A nanobody against a Niabella response regulatory domain

The target was a response regulatory domain-containing protein from Niabella, and the sequence used may be just one domain of it. The site spanned helices and adjoining loops, mixing charged, polar and hydrophobic side chains.

Target sequence: MKKDVLIIEDDNDTGYLVAYVLKGAHYEVRRGASASDLEFELSAKLPDVILLDIMLPDGNGIDLCRKIKKSKLTSHIPVIIMSAHQSGNLEAARADGFINKTFRIMEVIASVKRVC

Starting nanobody: DVQLQESGGGSVQAGGSLTLSCTASGLISSDTLMGWYRQAPGKERELIATIKGTSDAKYKDSVQGRFIITRDNTGDNTKSTVTLQMNRLKPEDTAVYYCNTLDLDLDRLTWGQGTRVTVSS

Structure prediction before any mutation:
């Protein structure tokens, strides 16, 4: 069975590129653009990994990651944080990985494979 | 704790309408996500609509424009009712419809028992 990757990214071009790359690597991909989309998709089906942007129109990806890791319902799901800027709070959120969208987006397959 | 009870299911001819209701017992915050799912015979359960607050609604493409989710929170917040107005029903809408709520802060996922909808051609 293919692994299911949930991408939460409000920039459509970045979200499309990440999804395109992962589909080419034979992952199933779902996309959302907001914290409410994350809640929507989690209630539909728990994914095998979440790629989560820090800057979302209705929330902060660091805080969302912390919530995911704290809940018994979702704490098993690896979370990879995506950011255009360096973040110093990744350890507090207990993220499983990090991708710098500006310089290292091409590493998305390796990052997903490492946590799945 | 929260319990959910669906009602309003039944049989209807294609093109018809039905209104489903989901009543929550217990305290649910107005910001808690509530949703409707359905499971057709031989298929996986699928999410078709959610609402957060009273106006932040989202829909699966297959029901967009035909289904309307609304939510009414009573003034004291001890009851919450979510309604799914289903218009221009098609035979492929035949399913058991489930209500749910997800609250990650309270580590809570609650499902109702389901209400059956049958749409005949």
């Amino acid at each position: 069975m293919k692994k299911d990757v949930l991408i939460i990214e409000d920039d459509n071009d970045t979200g499309y590129l990440v999804a395109y790359v992962l589909k080419g690597a034979h992952y199933e991909v779902r996309r959302g653009a907001s914290a409410s989309d994350l809640e929507f998709e989690l209630s539909a089906k728990l994914p095998d990994v979440i790629l989560l942007d820090i800057m979302l129109p209705d929330g902060n990806g660091i805080d969302l990651c912390r919530k995911i890791k704290k809940s018994k319902l979702t704490s098993h799901i690896p979370v990879i944080i995506m950011s255009a800027h360096q973040s110093g709070n990744l350890e507090a959120a207990r993220a499983d990985g990090f991708i710098n969208k500006t310089f290292r987006i091409m590493e998305v397959i390796a990052s997903v494979k490492r946590v799945c | 704790d929260v319990q959910l009870q669906e009602s309003g299911g039944g049989s209807v001819q294609a093109g018809g309408s039905l209104t489903l209701s989901c009543t929550a017992s217990g305290l649910i915050s107005s910001d808690t996500l509530m949703g409707w799912y359905r499971q057709a015979p031989g298929k996986e359960r699928e999410l078709i609509a959610t609402i957060k607050g009273t106006s932040d609604a989202k829909y699966k493409d297959s029901v967009q424009g035909r289904f309307i989710i609304t939510r009414d929170n009573t003034g004291d917040n001890t009851k919450s009712t979510v309604t799914l107005q289903m218009n221009r029903l098609k035979p492929e809408d035949t399913a058991v419809y489930y209500c749910n709520t997800l609250d990650l802060d309270l580590d809570r996922l609650t499902w109702g028992q389901g209400t059956r909808v049958t749409v005949s051609s």

Residues are numbered sequentially along each chain, not by an antibody scheme. All structures and outcomes here were computed, and no affinity was measured. Each variant was made from, and compared with, the best design so far, called the working design.

1. Our calculations indicated that D105G/D107I strongly disfavored complex formation. In the binder's CDR3, Asp105 had formed a salt bridge with target Lys67, while Asp107 had hydrogen-bonded to target Ser71 and the backbone of Lys72 and Leu73. Neither glycine nor isoleucine has a side chain that can make such bonds. The variant could not be placed reliably on the target, and both aspartates stayed.

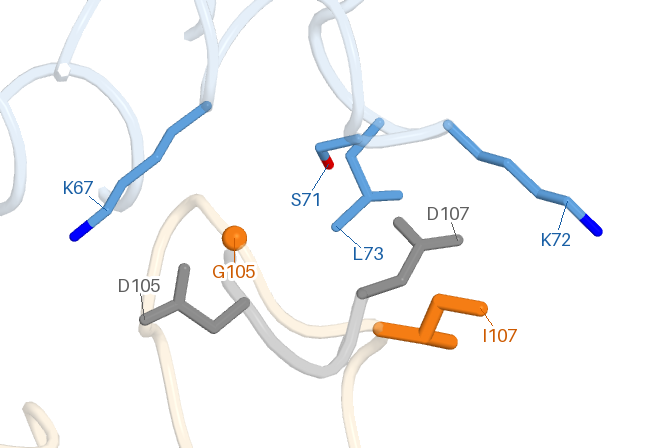
D105G/D107I near target Lys67, Ser71, Lys72 and Leu73, with old side chains in gray, new ones in orange and target residues in blue. Dashes in these pictures mark polar contacts in a single prediction; a bond that most other predictions lack is treated as absent in the text.

2. With D56T/L102W, the working design was predicted to be outperformed as a binder. In CDR3, Leu102 had rested against target Ser43, whereas tryptophan also reached Leu42, Leu46 and Leu73. CDR2 position 56 only grazed target Ser36 with either residue. Covering the leucines with a broad ring was the likelier source of the gain, though neither mutation was tested alone. Both were carried forward.

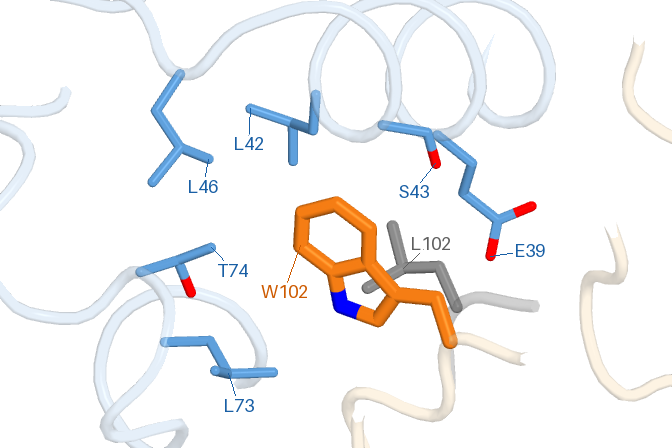
L102W beside target Leu42, Ser43, Leu46 and Leu73.

3. For Y59N/D105N, predicted affinity stayed about level. CDR2 position 59 hardly met target Phe40 before or after. Binder Asn105 still lay against target Lys67 without the salt bridge, while binder Leu104 settled against target Ser71. The charge at 105 therefore seemed dispensable in this setting. Neither mutation was kept.

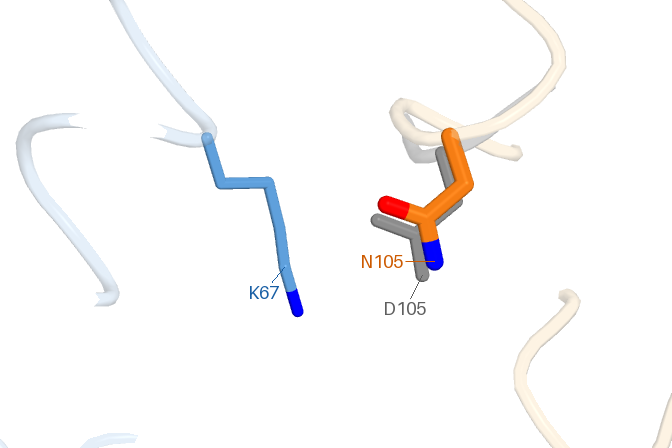
D105N beside target Lys67.

4. Set against the working design, the L33F variant was predicted to bind more weakly. In CDR1, Leu33 had contacted target Glu39, and phenylalanine added Phe40, but the binder's framework Leu47 lost touch with target Ser43. The larger ring may have disturbed neighboring packing in this background. Leu33 stayed.

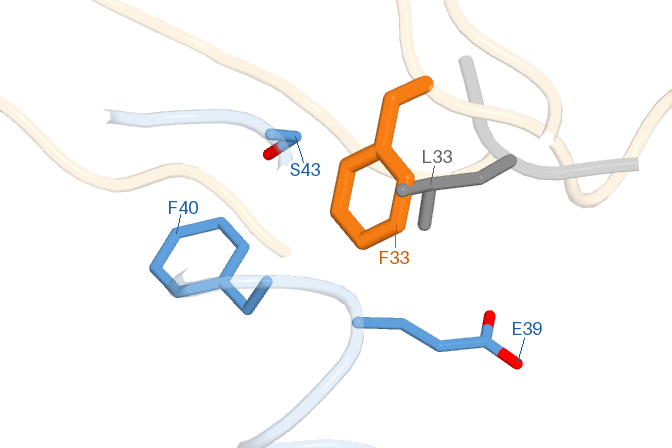
L33F beside target Glu39, Phe40 and Ser43.

5. The bottom line on L104S was poorer predicted binding. CDR3 Leu104 had brushed target Ser71 and Thr74, and serine only brushed Lys67. Binder Asp105 lost its salt bridge to that lysine, and binder Lys52 came near it, bringing like charges together. A small polar residue may have supported the loop less well, and the mutation was dropped.

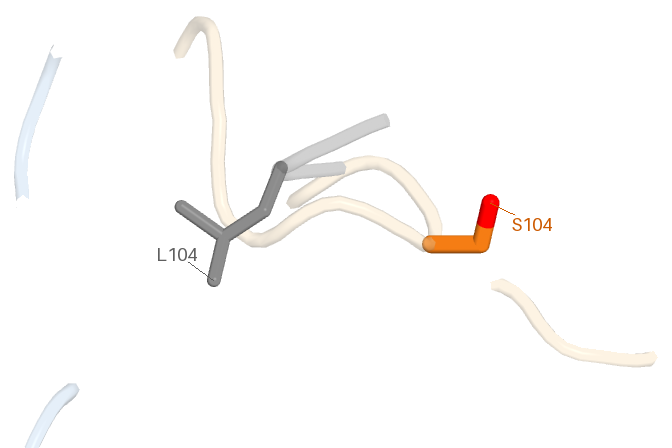
L104S, with the old binder laid onto the new pose and no target residue close enough to be drawn.

6. Our calculations indicated that D107S was roughly neutral toward complex formation. Like aspartate, the binder's serine hydrogen-bonded to target Ser71 and the Lys72 backbone. The bond to the Leu73 backbone went, but the backbone of binder Leu104 gained one to target Ser71. A small hydrogen-bonding side chain apparently sufficed without a charge. Asp107 was retained.

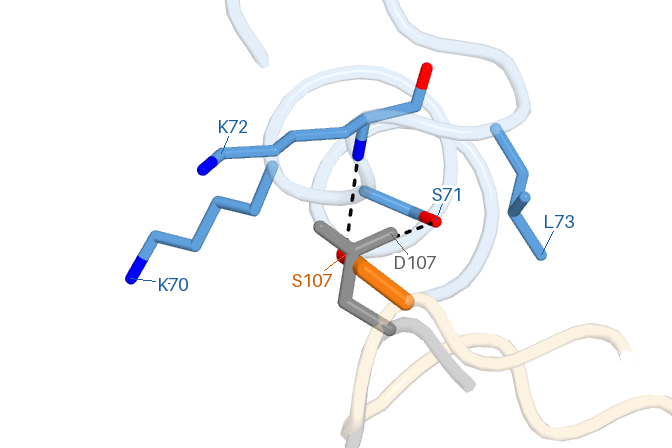
D107S beside target Ser71, Lys72 and Leu73.

7. Faced with D105W/D107T, the working design was expected to remain the better binder. Trp105 lay against target Lys67 with no salt bridge, and Thr107 touched target Ser71, Lys72 and Leu73 without aspartate's hydrogen bonds. New contacts from binder Leu104 to target Leu42, Ser71 and Thr74 did not compensate. Since variant 3 had tolerated an uncharged 105, the lost bonds at 107 or the bulk at 105 seemed likelier causes. Neither mutation was kept.

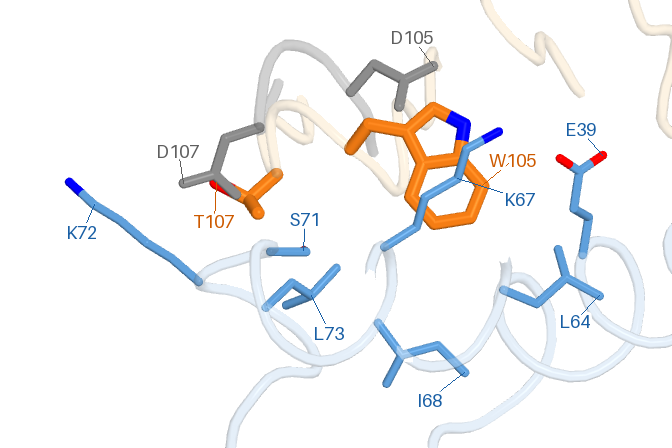
D105W/D107T near target Lys67, Ser71, Lys72 and Leu73.

8. For K58M/L109Y, predicted affinity fell sharply. CDR2 Lys58 had lain along target Ser36, Asp37 and Phe40, forming a salt bridge with Asp37, and binder Leu109 in CDR3 had touched target Leu73. Methionine removed the charge and tyrosine added bulk. No dependable pose emerged to show which mattered, and the pair was discarded.

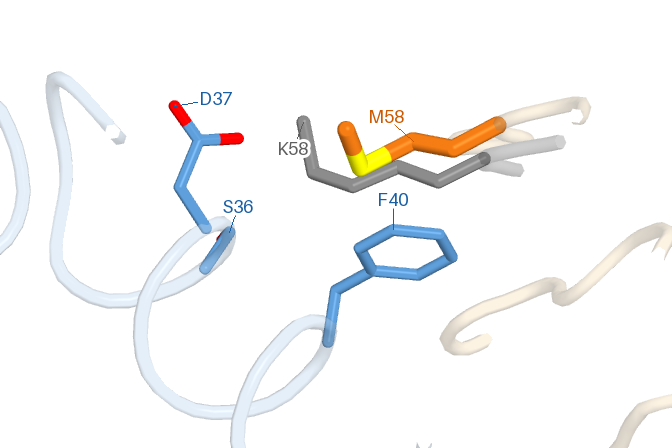
K58M beside target Ser36, Asp37 and Phe40.

9. Compared with the working design, the K58L/L109K variant was predicted to bind far more weakly. Leucine could not pair with target Asp37, and lysine put a charge where the binder had met hydrophobic target Leu73. Again the pose was uncertain. Because this variant and the previous one both changed both positions, neither could be singled out. Lys58 and Leu109 stayed.

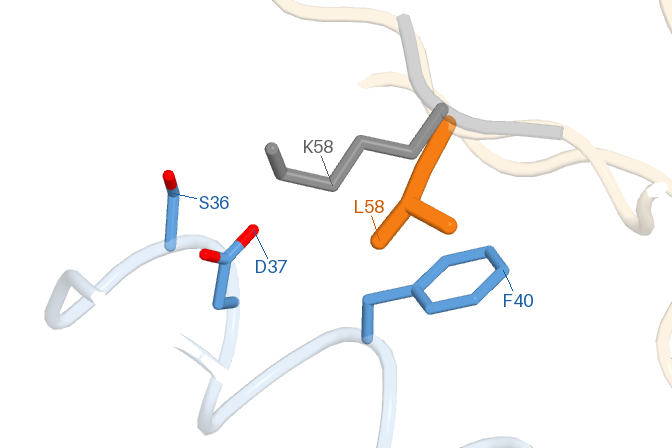
K58L near target Ser36, Asp37 and Phe40, with the variant laid onto the earlier design's pose.

10. For L104W, the bottom line was improved predicted binding. Where binder Leu104 had only skimmed target Ser71 and Thr74, tryptophan packed against Leu42 and Lys67. Its ring suits both a leucine and the hydrocarbon stem of a lysine. Binder Asp105 lost its salt bridge, as with L104S, so the opposite outcomes probably reflected how much surface residue 104 covered. The working design took on Trp104.

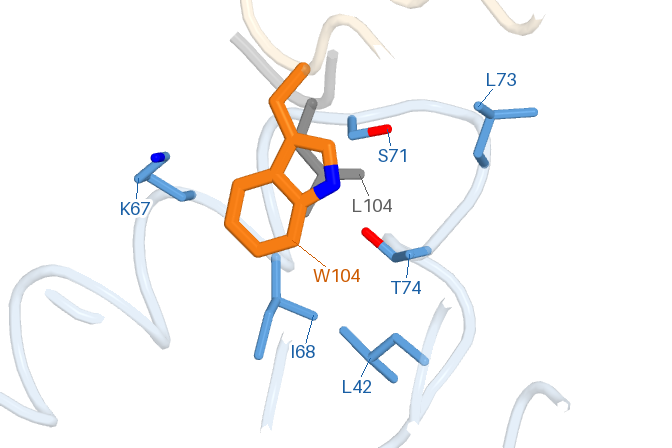
L104W beside target Leu42, Lys67, Ser71 and Thr74.

11. Our calculations indicated that K52Q strongly disfavored complex formation. CDR2 Lys52 had packed against target Glu39 and formed a salt bridge with it, whereas glutamine made only glancing contact with Ser36 and Glu39. That charge pair appeared to be worth much more than any repulsion from nearby target Lys67. Lys52 stayed.

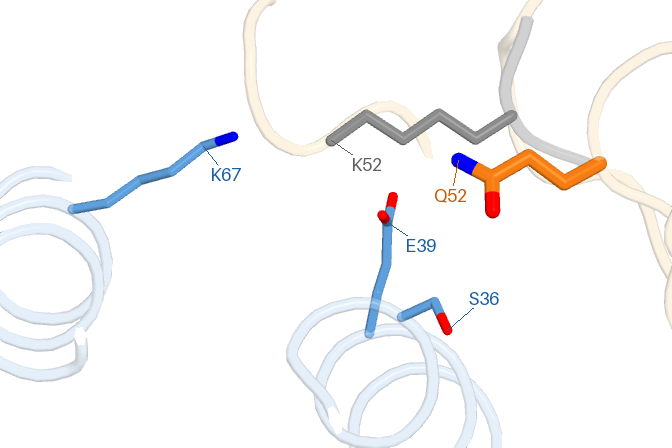
K52Q near target Ser36, Glu39 and Lys67.

12. With L33F/Y59T, the working design was predicted to be surpassed. Binder Phe33 extended leucine's contact with target Glu39 to Phe40 and Ser43, while Thr59 gave up tyrosine's faint touch on Phe40. Binder Trp104 gained contact with target Glu39 and a hydrogen bond to Thr74, although binder Leu47 and Lys52 lost some packing. L33F alone had been unfavorable in variant 4, so its effect may have depended on Trp104 or Thr59, or Thr59 may have supplied the gain. Both mutations were carried forward.

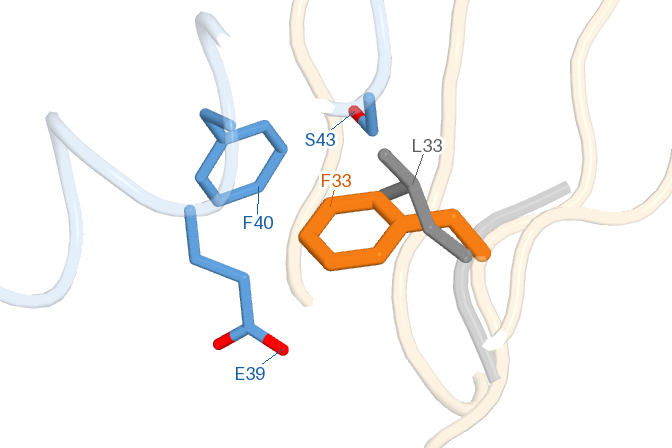
L33F beside target Glu39, Phe40 and Ser43, with the old binder laid onto the new pose.

13. For T50W/T56Y, predicted affinity was about unchanged. Both CDR2 threonines had touched target Phe40. Trp50 kept that contact, added Glu39 and hydrogen-bonded to Ser43, while Tyr56 lay against Ser36. Binder Phe33 lost target Phe40 and Ser43 as binder Leu47 regained them, suggesting that neighbors were trading the same surface. The threonines stayed.

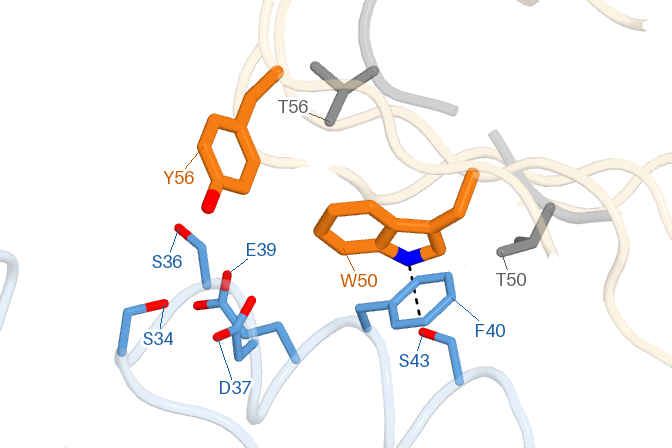
T50W/T56Y near target Ser36, Glu39, Phe40 and Ser43.

14. Relative to the working design, the K52N variant was expected to bind more weakly. Asparagine replaced the salt bridge to target Glu39 with a hydrogen bond. Binder Asp31 gained a salt bridge to target Lys67, but Phe33 lost packing and Trp104 lost its hydrogen bond. As with K52Q, a neutral amide seemed an inadequate substitute for the positive charge, and Lys52 remained.

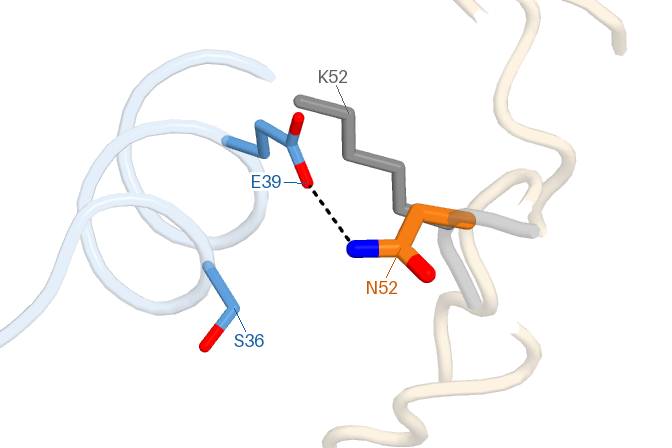
K52N near target Ser36 and Glu39, with the old binder laid onto the new pose.

15. The bottom line on W102I/D107S was much poorer predicted binding. Binder Ile102 kept target Ser43 but lost tryptophan's reach to Leu42 and Leu73. Ser107 held the bond to the target Lys72 backbone but not the one to Ser71. Since D107S alone had been neutral in an earlier background, losing the ring was probably the main cost. Neither mutation was adopted.

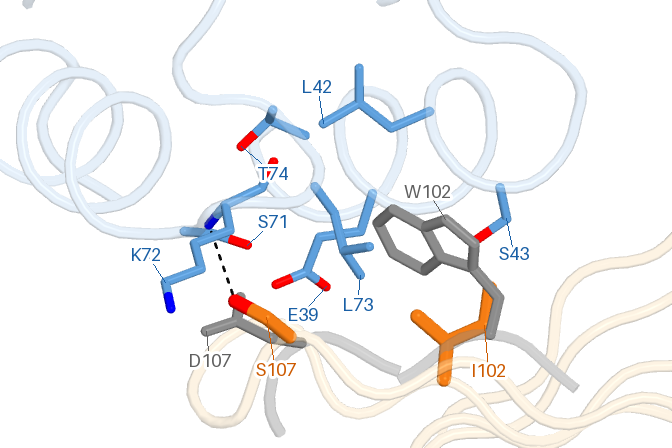
W102I/D107S near target Leu42, Ser43, Ser71, Lys72 and Leu73.

16. Our calculations indicated that D31R favored complex formation. CDR1 Asp31 had made no consistent target contact, and arginine only grazed target Glu39. A positive charge might suit that acidic neighbor, but the contacts did not explain the gain. Arg31 was kept.

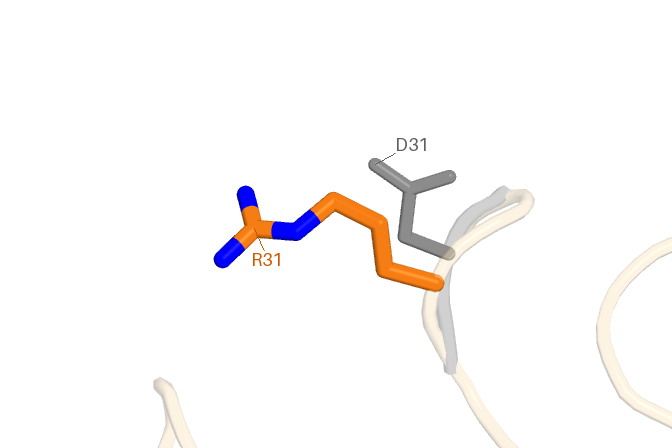
D31R, with no target residue close enough to be drawn.

The best design overall carried D31R/L33F/D56T/Y59T/L102W/L104W. It was predicted to bind far better than the starting nanobody, with a confidently modelled interface.

Final nanobody: DVQLQESGGGSVQAGGSLTLSCTASGLISSRTFMGWYRQAPGKERELIATIKGTSTAKTKDSVQGRFIITRDNTGDNTKSTVTLQMNRLKPEDTAVYYCNTWDWDLDRLTWGQGTRVTVSS

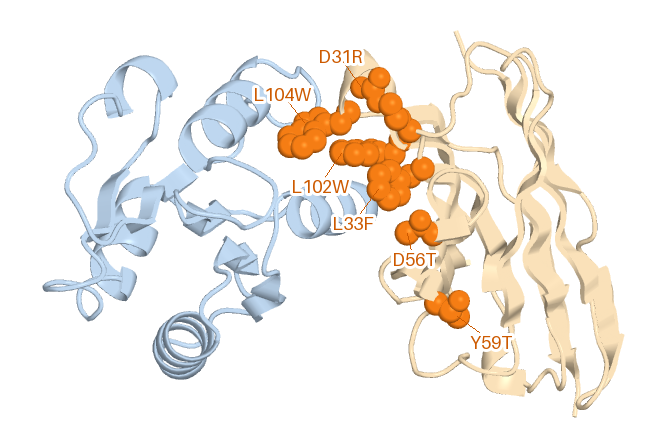
The final complex, with the target in pale blue, the binder in pale orange and side chains that differ from the start as orange spheres.

For this target, the predictions favored large aromatic side chains in CDR3: Trp102 over target Leu42, Ser43 and Leu73, and Trp104 across Leu38, Glu39, Leu42, Lys67, Ile68 and Thr74. They also favored a positive Lys52 paired with target Glu39, and a small hydrogen-bonding residue at 107, aspartate or serine, facing target Ser71 and the Lys72 backbone. Binder Asp105 paired with target Lys67 in the final model, though its charge seemed less important. Binder Phe33, Thr50 and Lys58 covered target Phe40, and framework Tyr37 bonded to the backbone of target Ser43 and Ala44. Arginine was preferred to aspartate at 31, while Phe33 appeared in a better variant only alongside Thr59 and Trp104. The predictions argued against shrinking 102 or 104, neutralizing 52, giving up the polar bonds at 105 and 107 together, or replacing Lys58 and Leu109 together.